The target was RNA 2',3'-cyclic phosphodiesterase from Marinobacter.

Target sequence: MRLFIGLELPAAIKTQVLATHMPLAHARWQTDEQLHLTLNFLGNVPDNDCAGIERLVQTFGLGHFNLTLTGAGHFRHRAIWLGAQPESPLRRLHERLTDALVPLGIGPDTRPFRPHVTVARLGKGAEATPYLEAWSHFRSAPFPVNRISLFASTPGAGGSRYDIIARSGS

Starting binder sequence: SLDEDIQFLEEELEDLQQALAVVQRKLAASGGKSKKLKNTIQFLKEEIADVPEDIEEAKREKRRSSSSSSSSSSQ

Here is the predicted structure of the unmutated complex.
Amino acid sequence: MRLFIGLELPAAIKTQVLATHMPLAHARWQTDEQLHLTLNFLGNVPDNDCAGIERLVQTFGLGHFNLTLTGAGHFRHRAIWLGAQPESPLRRLHERLTDALVPLGIGPDTRPFRPHVTVARLGKGAEATPYLEAWSHFRSAPFPVNRISLFASTPGAGGSRYDIIARSGS
Amino acid sequence: SLDEDIQFLEEELEDLQQALAVVQRKLAASGGKSKKLKNTIQFLKEEIADVPEDIEEAKREKRRSSSSSSSSSSQ
């Protein structure tokens, strides 16, 4: 299975994000069900190894802090995203998860960690600039982070479908 | 940053390759006749062909940005 660990967003926050959708050529806007904030990519995990990762997530202890989605950016005009603040508690959570995953056979991820919520995927020749001009000052209501989730990604005609396999604290 | 861009594009390529494999299996299981699945396969193949060029362009740009910008052709 293709897995990642991340944050589910509250319904009210998703509503605020979806309200930023606008006419934009070549944009494939993320749906309510697709919105999330990734903490750790796990890649393709053999089915036999999934149960250990589920237990890690279910039993993972985390503190409590608030996030605000704020700022807009893009990855080379192929994705548009909203940022998240404060970054330091998210980075600490990412680092703790990275360390906890090593004994389960998931090697440390040395790639940069930029917490974000993807709002659109863009086709060839698209430009993110109109969205950034409209929404560079976007700021969501603050929301609590007190749970992490294990997501399974299933490809589909309209983009990936994400299923929750496990949640912390249950 | 160029590192974050490259990471995103490499993950996107991996996602597209897996999407293609899944949709191809789904088409085979359905008897090979679904126009929707065939159109999806074609879309995914075109994206898979395009994304590696974006990756290489970003990697070339990263290599240039790590050196002095002293081109004599700048005007």

All structures and binding outcomes described here were computed, and none was measured.

## Mutant 1

L9I+D54K was predicted to hurt binding severely relative to the starting design, the first reference. The binder's Leu9 (helix 1) had packed against target Arg78, and its Asp54 (helix 2) had formed a salt bridge with the same arginine. The mutant could not be placed reliably on the target. Lysine probably turned attraction into repulsion, though the branched isoleucine may have contributed.

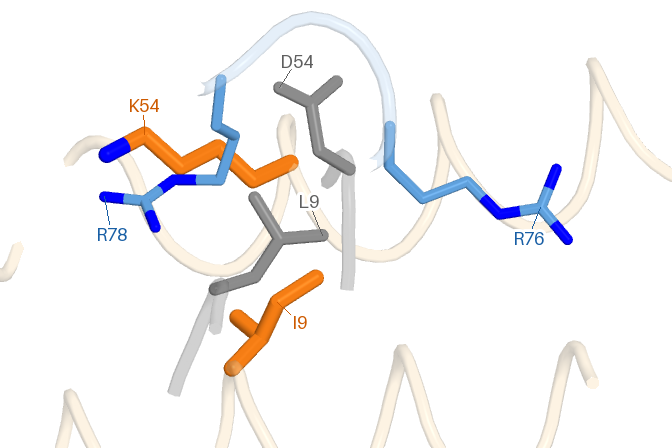
L9I+D54K near target Arg76 and Arg78, with old side chains in gray, new ones in orange and target residues in blue. These views use one predicted model apiece and draw its polar contacts as dashes; the discussion ignores those that don't recur across predictions.

## Mutant 2

With D5H+D54T introduced, predicted affinity fell sharply. Asp5, on binder helix 1, had rested against target Arg76, and no dependable pose was found after the change. Both mutations removed a negative charge beside an arginine, a plausible cause of the loss.

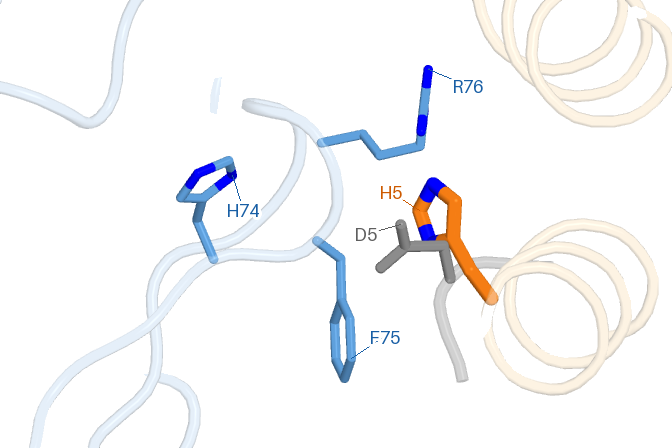
D5H beside target His74, Phe75 and Arg76.

## Mutant 3

Versus the reference, D5S+D54N was expected to bind worse. The binder's Ser5 still touched target Arg76 and its Asn54 touched Arg78, but the neutral amide could not form a salt bridge. Binder Glu12 picked up a bridge to Arg78, apparently without making up for the missing aspartates.

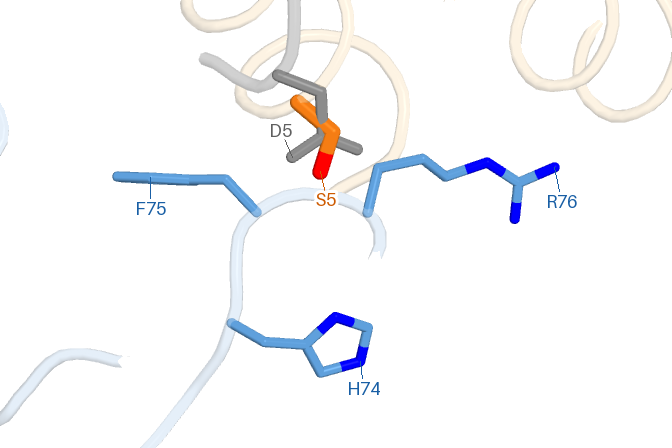
D5S beside target His74, Phe75 and Arg76.

## Mutant 4

E4Q+K36V gave a predicted loss of affinity. Glu4, early in binder helix 1, had packed against target Pro112 and paired with Arg114, while Lys36 on helix 2 had no consistent contact. The mutant's position was uncertain. Losing the glutamate's charge seemed the likelier cause.

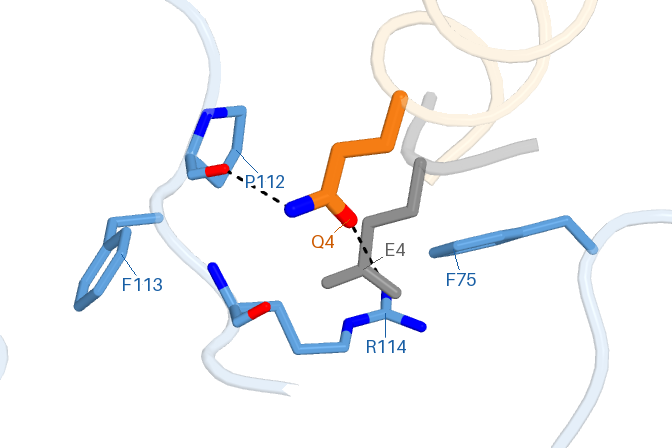
E4Q with target Phe75, Pro112, Phe113 and Arg114.

## Mutant 5

For F8A+A19G, the prediction was weakened binding. On binder helix 1, Phe8 had lain against target Phe75, Arg78 and Ala79, and Ala19 against Pro155. No convincing complex emerged. Both mutations removed nonpolar surface, and glycine may also have loosened the helix.

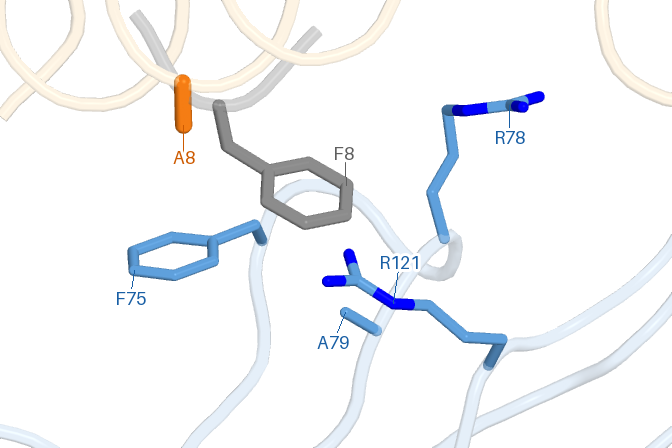
F8A with target Phe75, Arg78, Ala79 and Arg121.

## Mutant 6

The change E14R+A58Q led to a decline in modelled binding. The binder's Glu14 (helix 1) had bridged to target Arg2, and its Ala58 (helix 2) had touched Arg76. The pose became unreliable. Placing one arginine opposite another was probably unfavorable, and the effect of glutamine could not be separated out.

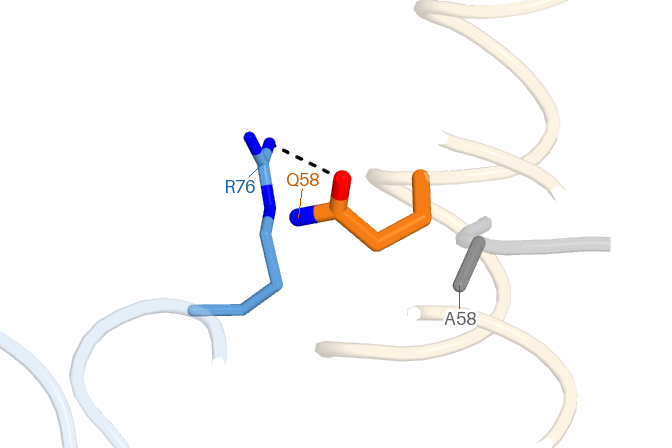
A58Q beside target Arg76.

## Mutant 7

A58N+E61D was predicted to hurt binding badly. Both positions on binder helix 2 had faced target Arg76, with Glu61 supplying a salt bridge. The mutant had no trustworthy pose. Aspartate may have been too short to reach, and both new residues favor helices less than those they replaced.

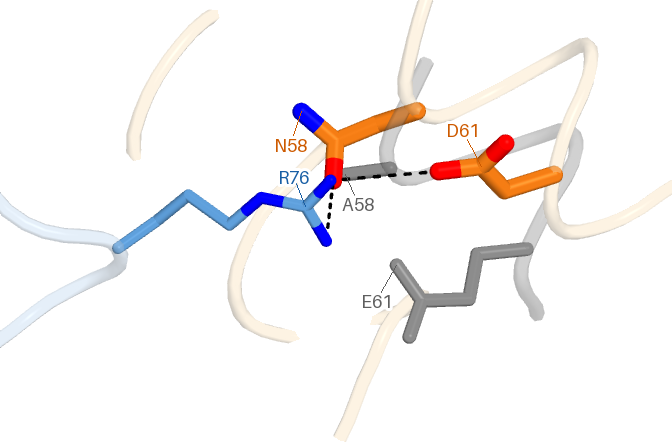
A58N+E61D beside target Arg76.

## Mutant 8

With Q7T+E11Y introduced, predicted affinity rose greatly, and this mutant became the reference. On binder helix 1, Glu11 had formed a salt bridge with target Arg111. Tyr11 instead packed against Phe41, Asp109 and Arg111 and hydrogen-bonded to Asp109. Thr7 kept glutamine's contact with Arg111 and added Pro112.

Further along the binder, Glu14 now paired with target Arg111, and Asp15 touched target Phe41. The tyrosine probably helped by adding a broad ring and a polar anchor while a neighbor took over the charge pairing, although neither mutation was tested alone.

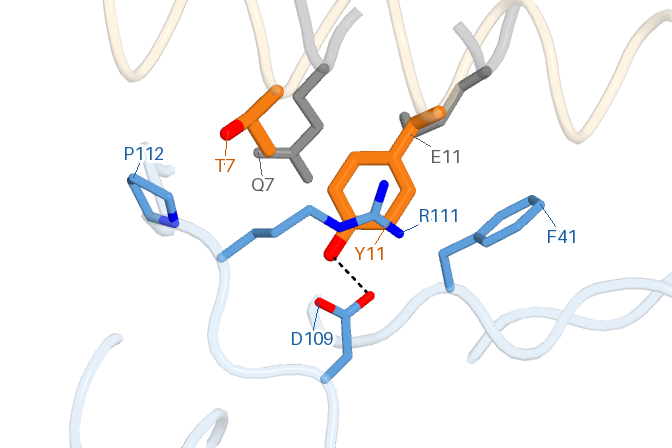
Q7T+E11Y among target Phe41, Asp109, Arg111 and Pro112.

## Mutant 9

Versus the new reference, T7L+Y11F was expected to bind far worse. The binder's Leu7 touched target Arg111 but no longer Pro112. Its Phe11, lacking the hydroxyl, lost the hydrogen bond to Asp109 and retained only Phe41. The bridge from binder Glu14 to Arg111 also disappeared. This suggested that the hydroxyl helped seat the helix, though leucine may have shared the blame.

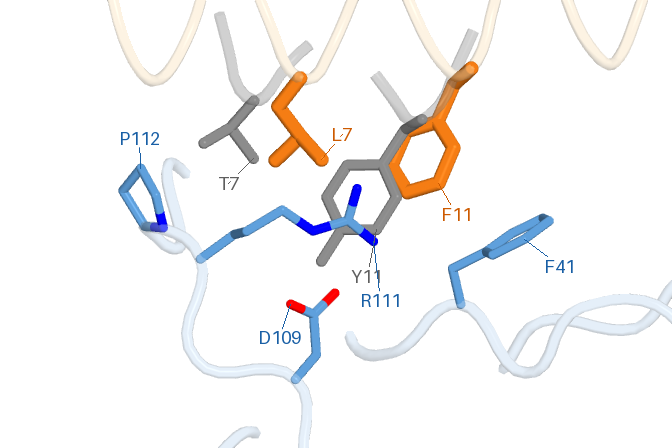
T7L+Y11F among target Phe41, Asp109, Arg111 and Pro112.

## Mutant 10

L44I+D50W gave a predicted affinity loss. On binder helix 2, Leu44 had only grazed target Pro155, and isoleucine made no lasting contact. Trp50 traded aspartate's salt bridge with target Lys124 for packing against Arg78, Gly123 and Lys124, while binder Phe43 left target Gly158 and Gly159. The bulky ring may have displaced the helix as well as removing a useful charge.

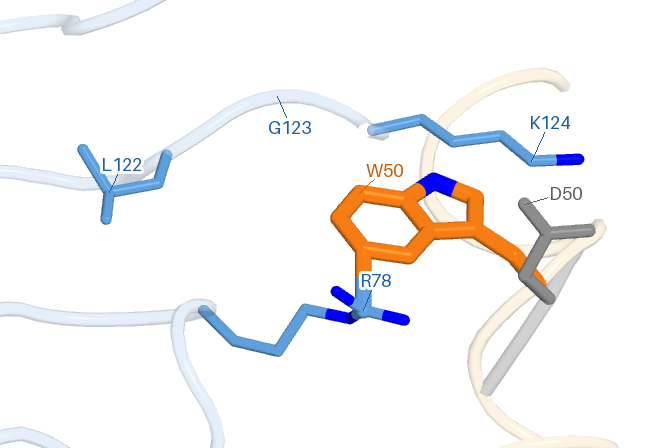
D50W with target Arg78, Leu122, Gly123 and Lys124.

## Mutant 11

For T7W+D15R, the modelled result was weaker binding. The binder's Trp7 reached further than threonine, adding target Phe75 and Arg114 and a hydrogen bond to the Pro112 backbone. However, Asp15 on the same helix had bridged to target Arg2, whereas Arg15 put positive charge near Arg2 and Arg121. Binder Tyr11 also lost target Asp109. Repulsion and this disturbance probably outweighed the added packing.

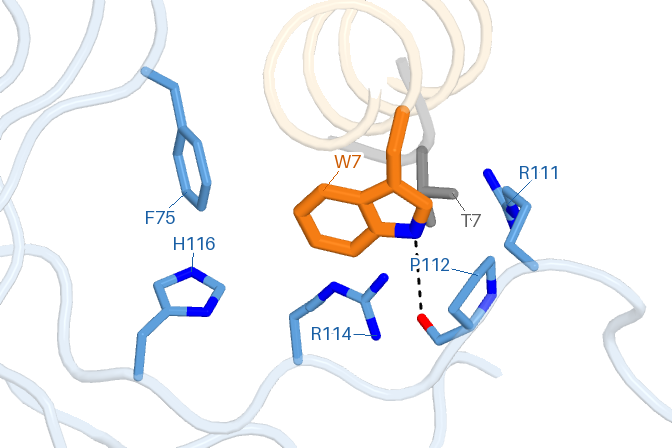
T7W with target Phe75, Arg111, Pro112, Arg114 and His116.

## Mutant 12

The change V51L+A58T brought an improvement in predicted binding and was carried forward as the reference. On binder helix 2, Val51 had scarcely reached target Arg78, whereas the longer leucine packed against it. Thr58 preserved alanine's contact with target Arg76 and added a hydrogen bond. Either or both could have helped, since arginine offers a nonpolar stem for packing and a tip that donates hydrogen bonds.

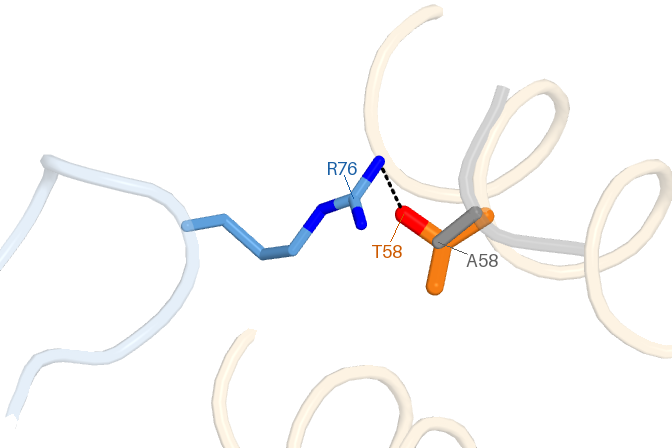
A58T beside target Arg76.

## Mutant 13

L9V+Q18R was predicted to hurt binding greatly. On binder helix 1, Val9 touched target Arg76 as leucine had in the reference. Gln18 had packed against target Gly43 and Asn44 and hydrogen-bonded to the Asn44 backbone, but Arg18 found no stable partner. Binder Tyr11 also lost target Phe41 and its bond to Asp109. A long positive side chain near target Arg2 may have unsettled this region.

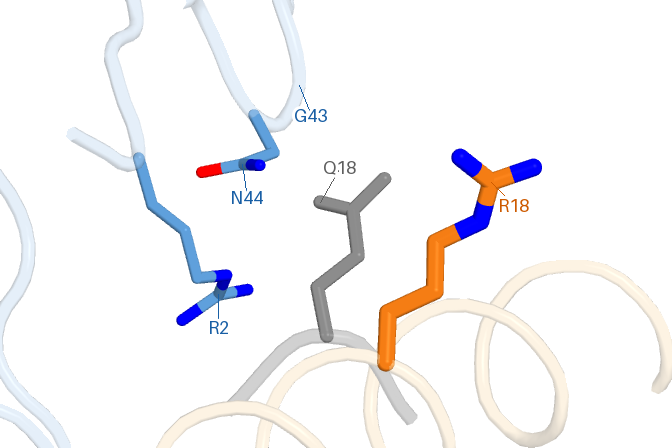
Q18R with target Arg2, Gly43 and Asn44.

## Mutant 14

With F8Y+E56R introduced, predicted affinity held about steady, and the reference was kept. The binder's Tyr8 preserved the ring's packing on target Phe75 and Ala79 and added a hydrogen bond to Arg121. Position 56, on helix 2, had no regular target contact before or after. The contacts did not explain why the added bond brought no gain.

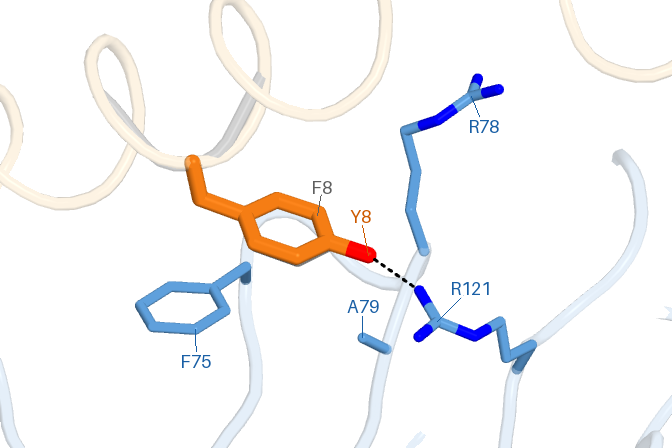
F8Y with target Phe75, Arg78, Ala79 and Arg121.

## Mutant 15

Versus the reference, D3A+D15E was expected to bind worse. Position 3, near the start of binder helix 1, only brushed target Pro112 in either form. Glu15 touched target Arg2 but lost aspartate's salt bridge to it and the packing on Phe41. The charge was unchanged there, so the extra length probably fitted poorly.

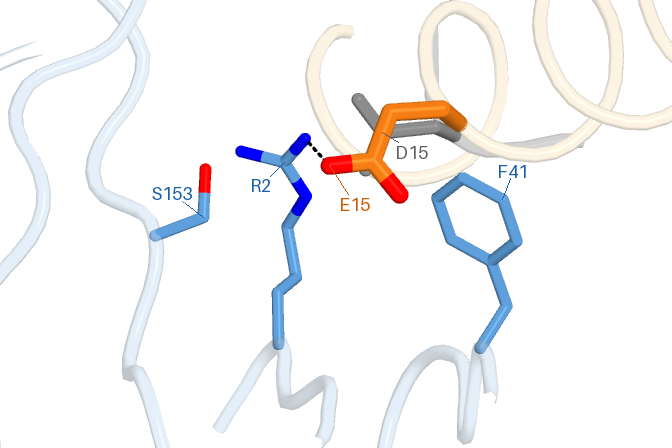
D15E with target Arg2, Phe41 and Ser153.

## Mutant 16

L2D+A19R gave a large predicted loss of affinity. The binder's Leu2 had made marginal contact with target Arg76, which aspartate did not maintain. Ala19 had fitted against target Arg2 and Pro155. Arg19 kept Pro155, reached Gly159 and bonded to the Gly156 backbone, but binder Glu14 and Asp15 came away from target Phe41. Arginine's bulk and charge may have pushed helix 1 out of place.

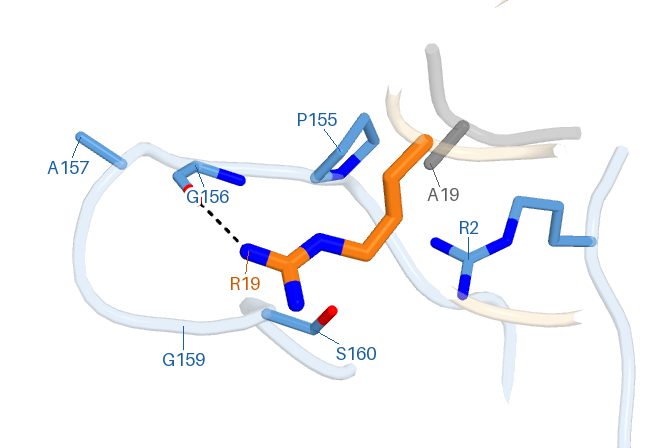
A19R with target Arg2, Pro155, Gly156, Ala157, Gly159 and Ser160.

## Mutant 17

For E14D+D15E, the prediction was weakened binding. The binder's Glu14 had packed on target Phe41 and bridged to Arg111, whereas the shorter Asp14 paired with Arg2. Glu15 again lacked the Arg2 bridge, and binder Gln18 lost its bond to the target Asn44 backbone. With net charge unchanged, the placement of the acids appeared to matter.

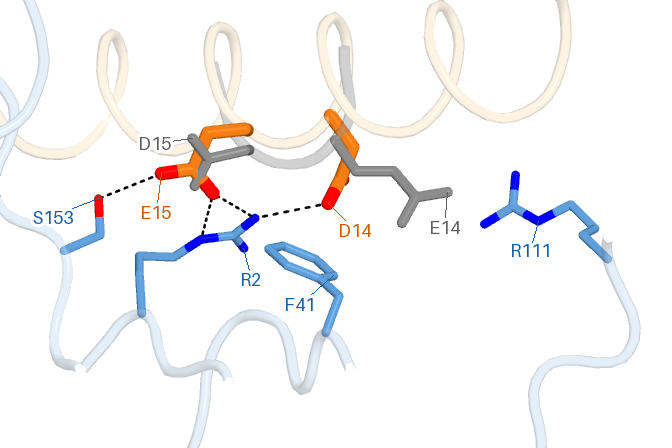
E14D+D15E with target Arg2, Phe41, Arg111 and Ser153.

## Mutant 18

The change E4D+D50E made essentially no difference to computed binding, and the reference stood. The binder's Asp4 kept the packing and salt bridge with target Arg114. Its Glu50 kept the bridge to target Lys124 and added some packing. These flexible partners apparently accommodated either acid.

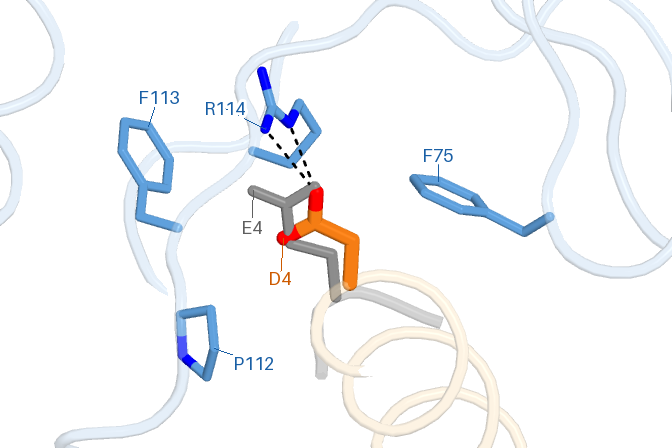
E4D with target Phe75, Pro112, Phe113 and Arg114.

## Final design and target preferences

The best design was mutant 12, which carried Q7T+E11Y+V51L+A58T. It had a confidently modelled interface and was predicted to bind far better than the starting design.

Final binder sequence: SLDEDITFLEYELEDLQQALAVVQRKLAASGGKSKKLKNTIQFLKEEIADLPEDIEETKREKRRSSSSSSSSSSQ

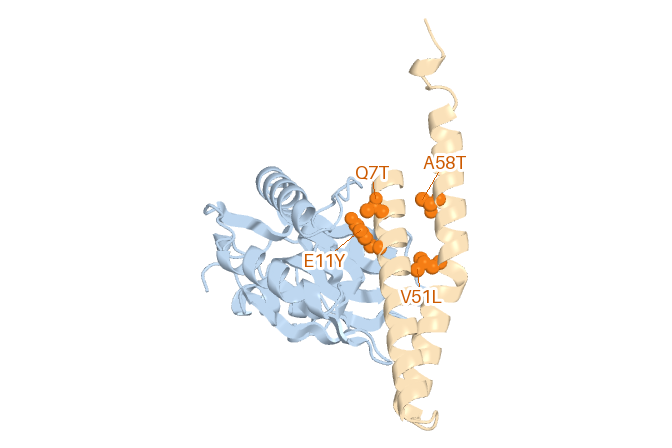
The final complex, with the target in pale blue, the binder in pale orange and side chains differing from the start as orange spheres.

Because mutations came in pairs, preferences at single positions remained inferences. The predictions favored an acidic binder face against this arginine-rich surface. Binder Glu14 and Asp15, facing target Arg111 and Arg2, did best at those lengths. Acids were also favored at binder positions 54 and 61, opposite target Arg78 and Arg76. Either acid served at positions 4 and 50, opposite target Arg114 and Lys124.

Among these charges, the predictions favored Tyr11 with Thr7 on the binder, the tyrosine packing on target Phe41 and bonding to Asp109. They also favored an aromatic ring at binder position 8 against target Phe75, Gln18 against the target Asn44 backbone, and a small Ala19 against target Pro155. On binder helix 2, Leu51 and Thr58 suited target Arg78 and Arg76.

The changes to avoid, by these predictions, were positive charge at binder positions 14, 15, 18, 19 or 54, loss of the acids facing basic residues, and loss of the Tyr11 hydroxyl. Mutants with tryptophan at 7 or 50 also fared worse despite their added packing.